How does a binder grip a surface of strands and loops where acidic and basic side chains lie beside nonpolar ones? That is the problem posed by this site on a Bacteroidota protein annotated as Bacteriocin-protection, YdeI or OmpD-Associated. Our binder is a nanobody, and all structures and binding changes here are computed, not measured in a lab.

Target: MDYIVKNEKLVIQHIPGNGAWTYQLIIPNTKDIKGKWGELKVSGTIDDYEIKHKNLGPMKNSDKKMALNSDIRKSINKSGGDVVSVTLFLEKQNKINDTDEILECFRDAEVLEIFDKIDKSEQKLILMNIKKVATEDQKTEKILKAIVKLEKLKT

Starting nanobody: QVQLVESGGGLVQAGGSLRLSCAVSGRTFDILSTGWFRQAPGKEREFVATINWIDDRTLYADSVKGRFTISRDTAKNMVFLQMNSLKIEDTALYYCAVREFGSGGRLSDESLYNYWGQGTQVTVSS

Predicted complex (target, then binder):
């Protein structure tokens, strides 16, 4: 098991208005980990909660971050400013097809509910635009654009 | 497959101590945590304690906190439950259980435990 952090004490960051990343952990010693959006999946534990198959957000020239969604925060009864014990390892390969991977990205960004509510034709167009690109960098860009678009529909 | 064998149960007077053991064998590579759960007669099975195999972090039910201690011997794949200051209400069938990675969710959630021992009886008398 290749741990990126093991029993590490981290502070939950609270950045109001930051969308899916409003509550996040900055994972130390990860800036040099290479991988594209959707390829950096982590599993492990935060306090007494098992994390499975979560995205580690790509960051240029800085340590990677992980969104801490409301289900996790409620389960461990902690929020911004609180200290958590974190153990994470990188998963070596994805079992989820491209569509499921994209939907997991939307779930992690807390925009899946809005995505489910828009027209089916719009849903298919968003997914197709992400899936048709030739490079993983283009795919990441399209996913990020889709997340920003969906976040605007929440307000 | 993972196999679990509990031992150390028995009859003890209130205020006494008892140490339960759980021998864990088989394919142990994917184990996330080992837990102790208990079921008193006529009651639903309840969480007692867990130990995370990765970082040795422990979690206790409120009813046993301060009285019970979970620990492990990594060389022998043994998990222990030291029970001190025993009360009559601690009388139950005690199960050792193993949870593998992959479920997500709370480590105290008994429904997410993959393998279970047959249980060892603890009886606390006045």
């Amino acid at each position: 098991m290749d741990y990126i952090v093991k029993n590490e004490k981290l502070v939950i960051q609270h950045i109001p208005g930051n969308g899916a990343w409003t509550y996040q952990l900055i994972i130390p010693n990860t800036k040099d980990i290479k991988g594209k959006w959707g390829e950096l999946k982590v599993s492990g534990t935060i306090d007494d909660y098992e994390i499975k198959h979560k995205n580690l957000g790509p960051m240029k020239n800085s340590d990677k971050k992980m969104a801490l969604n409301s289900d996790i925060r409620k389960s461990i009864n902690k929020s911004g400013g609180d200290v958590v014990s974190v153990t994470l390892f990188l998963e070596k390969q994805n079992k989820i097809n491209d569509t499921d991977e994209i939907l997991e990205c939307f779930r992690d960004a807390e925009v899946l509910e809005i995505f489910d509510k828009i027209d089916k034709s719009e849903q298919k167009l968003i997914l197709m635009n992400i899936k048709k690109v030739a490079t993983e960098d283009q795919k990441t860009e399209k996913i990020l654009k889709a997340i920003v678009k969906l976040e605007k529909l929440k307000t | 497959q993972v196999q679990l064998v509990e031992s150390g149960g028995g009859l003890v007077q209130a205020g006494g101590s008892l140490r339960l053991s759980c021998a864990v064998s088989g394919r142990t590579f994917d184990i996330l945590s080992t837990g102790w759960f208990r079921q008193a007669p006529g009651k639903e099975r309840e969480f007692v304690a867990t130990i995370n195999w990765i970082d040795d972090r422990t979690l206790y039910a409120d009813s046993v906190k301060g009285r019970f201690t979970i620990s492990r011997d990594t060389a022998k794949n043994m998990v222990f439950l030291q029970m001190n200051s025993l009360k009559i209400e601690d009388t139950a069938l005690y199960y050792c259980a193993v949870r593998e990675f992959g479920s997500g969710g709370r480590l105290s959630d008994e429904s997410l435990y993959n393998y279970w021992g047959q249980g060892t009886q603890v009886t606390v008398s006045s």

Numbering is sequential along each chain, without an antibody scheme. Every edit is made in the nanobody and judged against the working design, the best so far.

## I54Y

Q: In CDR2, I54 rests against target Y3 and K6. How should I54Y rank against the starting design?

A: Far below it in predicted binding. No reliable pose emerges; perhaps the rigid ring cannot fit here.

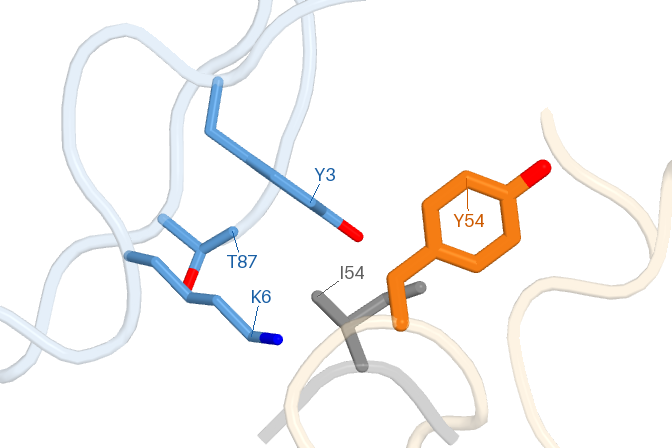
I54Y beside target Y3, K6 and T87, with the old side chain gray, the new one orange and target residues blue. These views use one predicted model apiece and draw its polar contacts as dashes; the text counts only contacts that most of the models share.

## R106F

Q: In CDR3, R106 touches target S75, on a helix. Is R106F likely to strengthen binding?

A: No, the prediction is weaker. Phenylalanine keeps S75 and adds target Y49, so the contacts leave the loss unexplained.

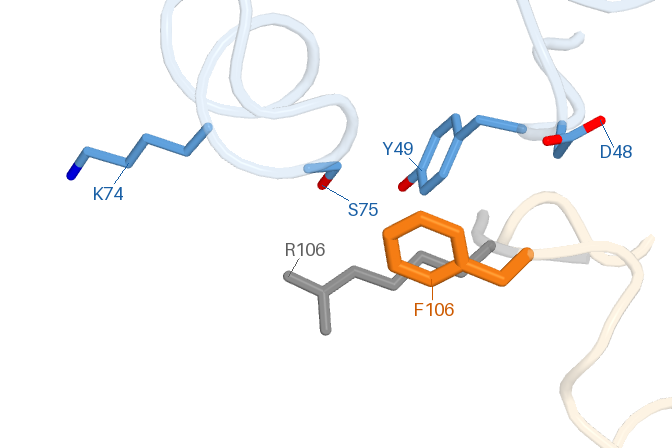
R106F near target D48, Y49 and S75.

## G105P

Q: G105 in CDR3 forms a backbone-to-backbone hydrogen bond with target E50. What's the verdict on G105P?

A: Strongly unfavorable, as computed, with no dependable pose. Proline lacks an amide hydrogen and restricts the backbone, either of which could disrupt that pairing.

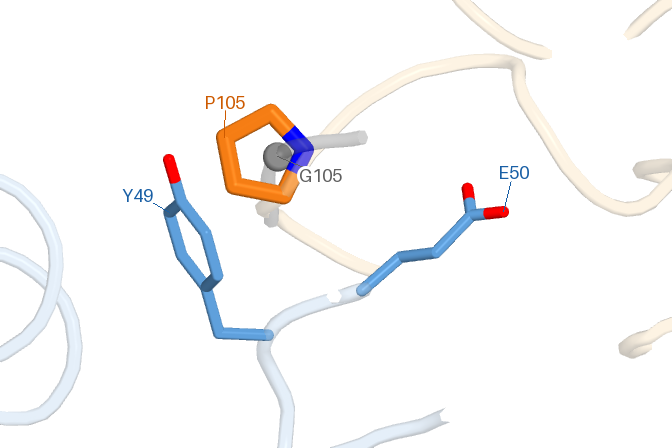
G105P overlaid on the earlier pose, by target Y49 and E50.

## R99D

Q: R99 in CDR3 makes a salt bridge with target E50. Claim: R99D is a better binder. Agree or disagree?

A: Disagree; it is predicted to bind far worse, and its placement is uncertain. Aspartate probably turns attraction into repulsion.

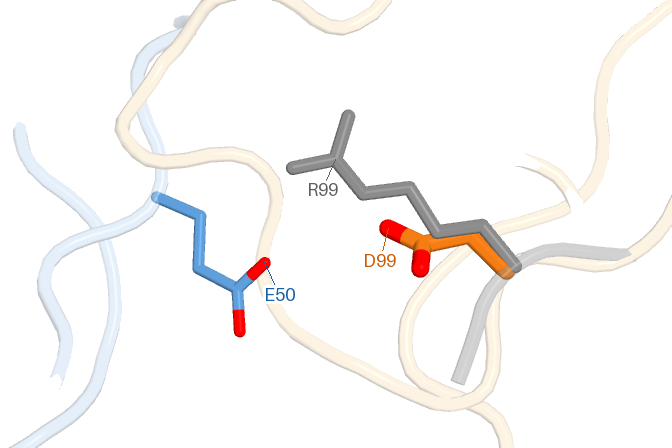
R99D overlaid on the earlier pose, by target E50.

## R57Y

Q: R57 in CDR2 forms salt bridges with target D47 and D48, but lies near the like charge of target K9. What happens to binding with R57Y?

A: It is expected to fall steeply, and no convincing complex forms. Pairing with the acids likely matters more than relief from K9.

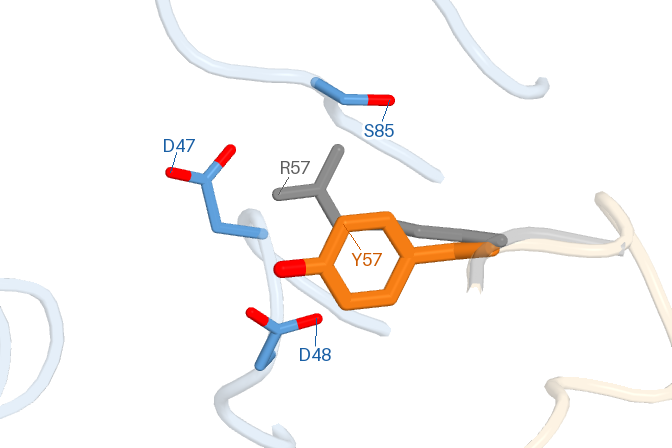
R57Y overlaid on the earlier pose, by target D47, D48 and S85.

## G102Y

Q: The backbone of G102 in CDR3 hydrogen-bonds to target E50 and K52. Is this binder improved by G102Y?

A: It appears not; predicted binding worsens greatly, without a trustworthy pose. The loop may have no room for a ring.

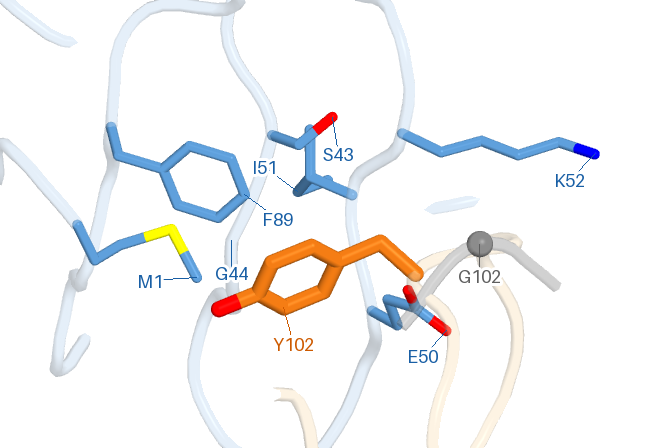
G102Y overlaid on the earlier pose, among target M1, E50, K52 and F89.

## G102D

Q: The same glycine bonds to both an acid and a base, target E50 and K52. How should G102D rank?

A: Far below the working design in the prediction, with no settled pose. Repulsion from E50 could contribute, as could losing glycine's flexibility.

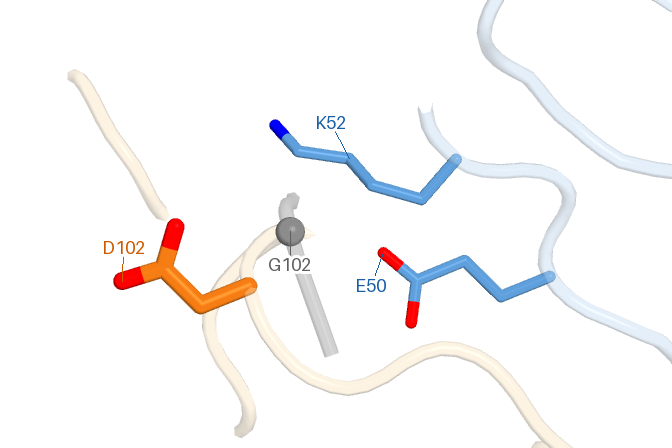
G102D near target E50 and K52.

## I54M

Q: Return to I54, against target Y3 and K6. Is I54M likely to strengthen binding?

A: Yes, by prediction, and it enters the working design. Methionine contacts target Y3, G44, T45, T87 and F89, its unbranched, flexible chain apparently settling across the strands. Nearby, binder N52 gains a hydrogen bond to target T45, while binder R57 gains one to target S85 and loses its D48 salt bridge.

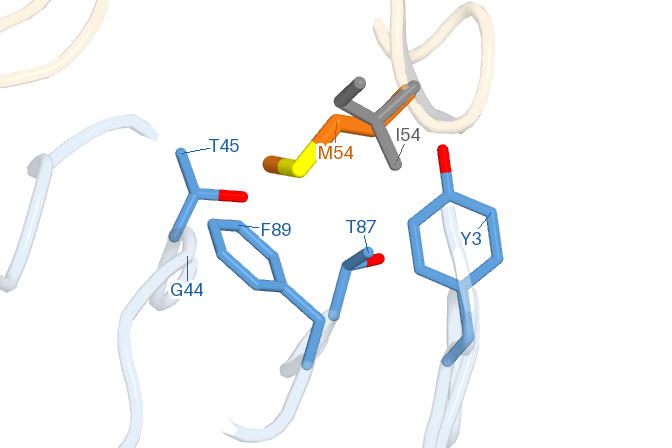
I54M among target Y3, G44, T45, T87 and F89, with the old binder overlaid on the new pose.

## G102N

Q: G102 still hydrogen-bonds to target E50 and K52. What's the verdict on G102N?

A: Unfavorable: weaker modelled binding. Both backbone bonds survive, so contacts do not account for the decline. Even a neutral side chain may strain this loop.

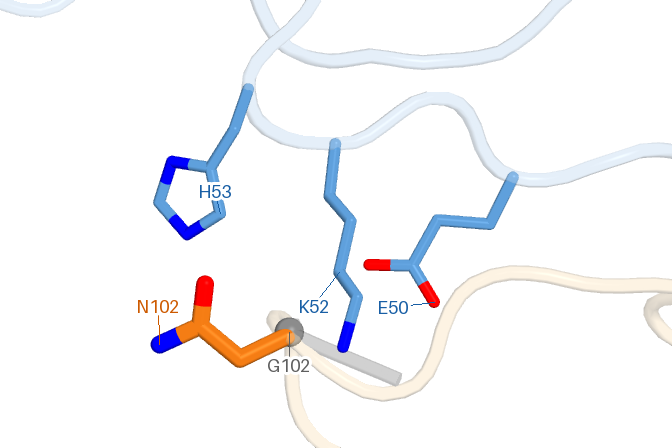
G102N near target E50, K52 and H53, with the old binder overlaid on the new pose.

## G105W

Q: G105 pairs its backbone with that of target E50. Claim: G105W binds better. Agree or disagree?

A: Disagree; computed binding is far worse, with no credible pose. Tryptophan retains the amide hydrogen that proline lacks, so both results may reflect a need for glycine's small size or flexibility.

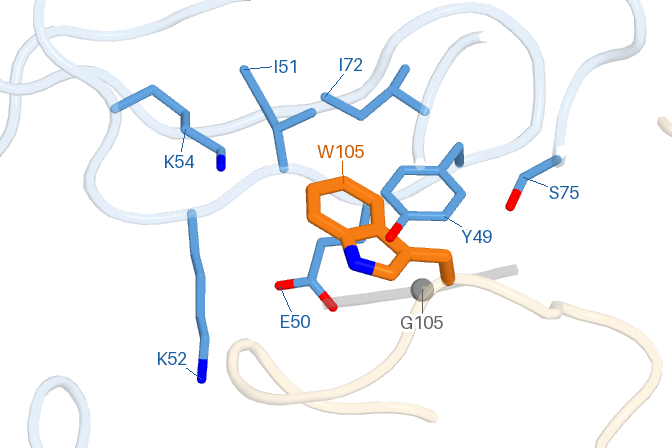
G105W overlaid on the earlier pose, near target Y49, E50, K52 and S75.

## G104K

Q: G104 in CDR3 makes a backbone hydrogen bond to target E50. What happens to binding with G104K?

A: The prediction goes down. Lysine only grazes target Y49, E50 and K52, and the hydrogen bond disappears. Its charge seems to find no compensating partner.

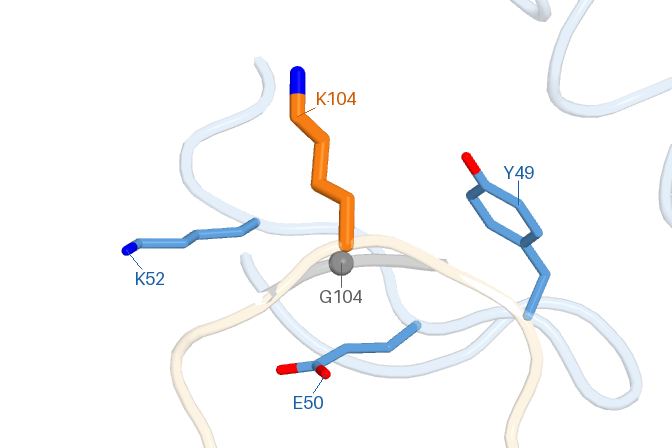
G104K near target Y49, E50 and K52.

## F101R

Q: F101 in CDR3 lies against target M1 and F89. Is this binder improved by F101R?

A: It appears so in the prediction, and the working design now carries I54M/F101R. Arginine keeps F89 but leaves M1. Elsewhere, binder R57 recovers its salt bridge with target D48, and the binder's S103 backbone bonds to target E50. Arginine can lie against an aromatic ring and may suit the acidic surroundings, though it forms no salt bridge itself.

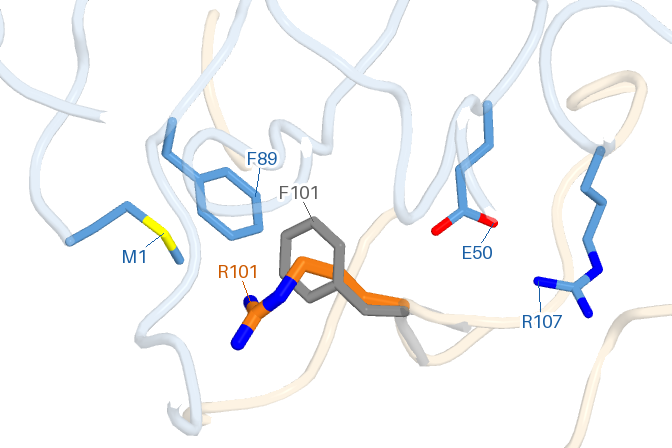
F101R near target M1, E50 and F89.

## M54T

Q: M54 spans target Y3, G44, T45, T87 and F89. How should M54T rank?

A: Below the working design, as modelled. Threonine touches only Y3, and binder N52 loses its bond to target T45. Short and branched like isoleucine, it probably cannot reach across the patch.

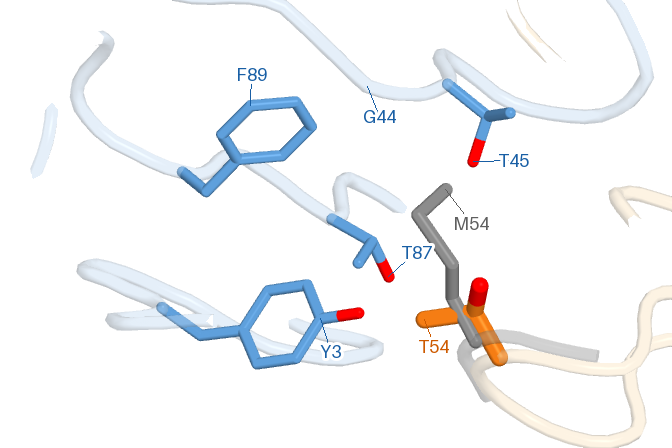
M54T beside target Y3, G44, T45, T87 and F89.

## L59I

Q: L59 in CDR2 leans on target D48. Is L59I likely to strengthen binding?

A: No, it is predicted to be about neutral, and leucine stays. Isoleucine also touches D48, although binder R57 loses its salt bridge there. Either isomer seems adequate.

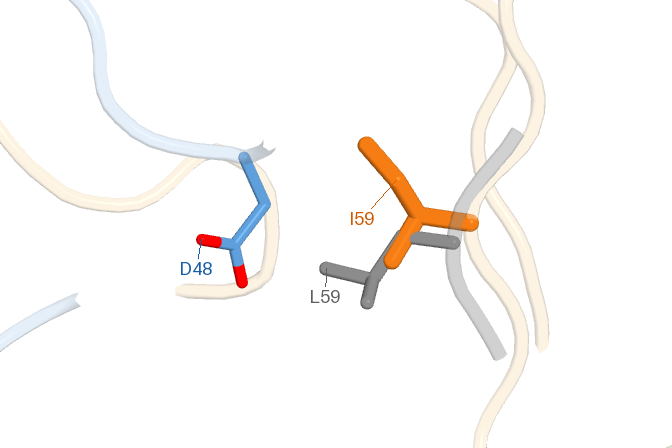
L59I beside target D48.

## R106M

Q: R106 still touches target S75. What's the verdict on R106M?

A: Favorable: stronger predicted binding, so it joins the working design. Methionine contacts target D48, Y49 and S75, while binder R57 loses its hydrogen bond to target S85. Phenylalanine also reached Y49 yet fared worse in an earlier background, suggesting that a pliable shape matters as well as nonpolar character.

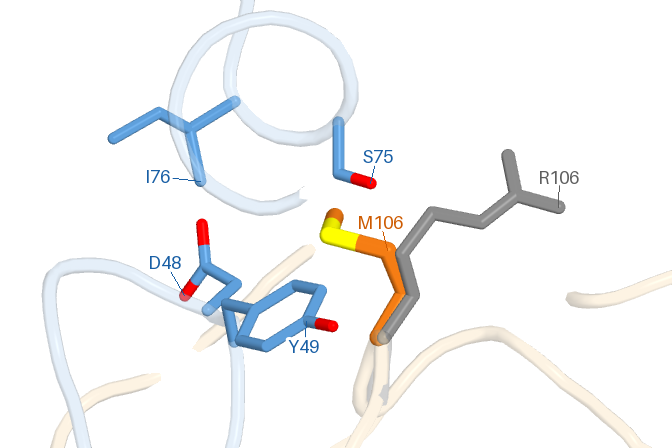
R106M among target D48, Y49, S75 and I76.

## G102R

Q: Consider G102 again, bonded to target E50 and K52. Claim: G102R binds better. Agree or disagree?

A: Disagree; it is expected to bind far worse. The backbone bond to E50 remains, but that to K52 goes. Aromatic, acidic, neutral and basic replacements all lose, which points to glycine's geometry more than to charge.

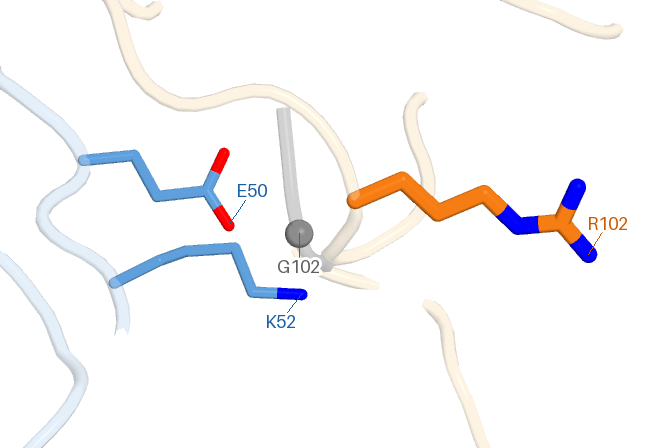
G102R near target E50 and K52.

## G104A

Q: The G104 backbone still bonds to target E50. What happens to binding with G104A?

A: Predicted binding drops sharply, and the pose is unresolved. The larger lysine cost less in an earlier background, so bulk alone is a poor explanation. The loop may need a conformation that favors glycine.

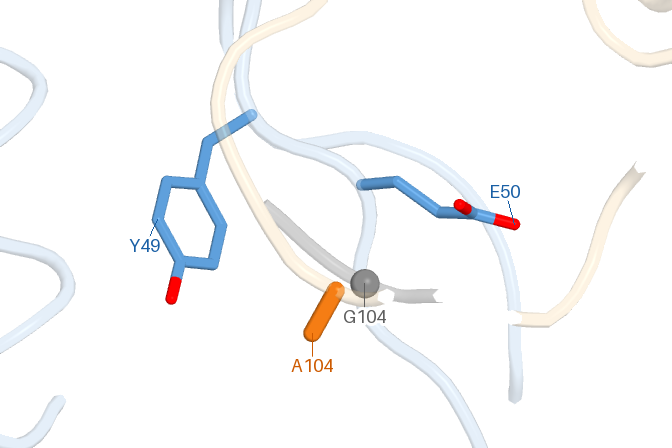
G104A near target Y49 and E50.

## What the target wants

The best design overall is I54M/F101R/R106M, predicted to bind far better than the start, with a confidently modelled interface.

Final nanobody: QVQLVESGGGLVQAGGSLRLSCAVSGRTFDILSTGWFRQAPGKEREFVATINWMDDRTLYADSVKGRFTISRDTAKNMVFLQMNSLKIEDTALYYCAVRERGSGGMLSDESLYNYWGQGTQVTVSS

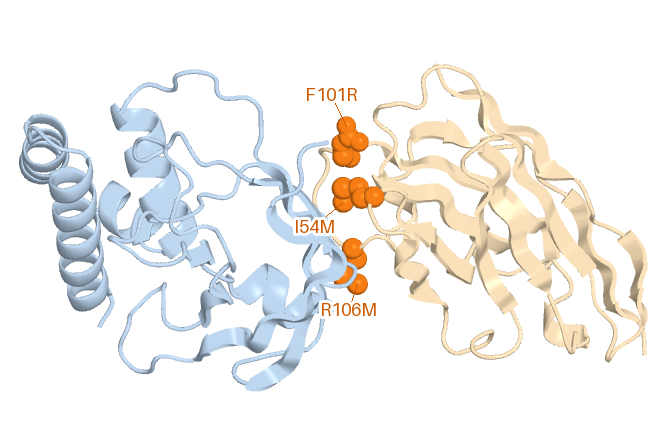
The whole final complex, target pale blue and binder pale orange, with side chains that differ from the start as orange spheres.

The predictions favor a CDR3 whose backbone hydrogen-bonds along target D48, E50 and K52, with glycine kept at binder positions 102, 104 and 105. They also favor binder R99 facing target E50, and binder R57 facing target D47 and D48.

Around that polar core, they prefer flexible methionines: binder M54 across target Y3, G44, T45, T87 and F89, and binder M106 against target D48, Y49 and S75. Arginine is preferred to phenylalanine at binder 101, beside target F89, while binder 59 accepts leucine or isoleucine.

The predictions argue against replacing those glycines, removing the positive charge at binder 57 or 99, placing aromatic rings at 54 or 106, and shortening the side chain at 54.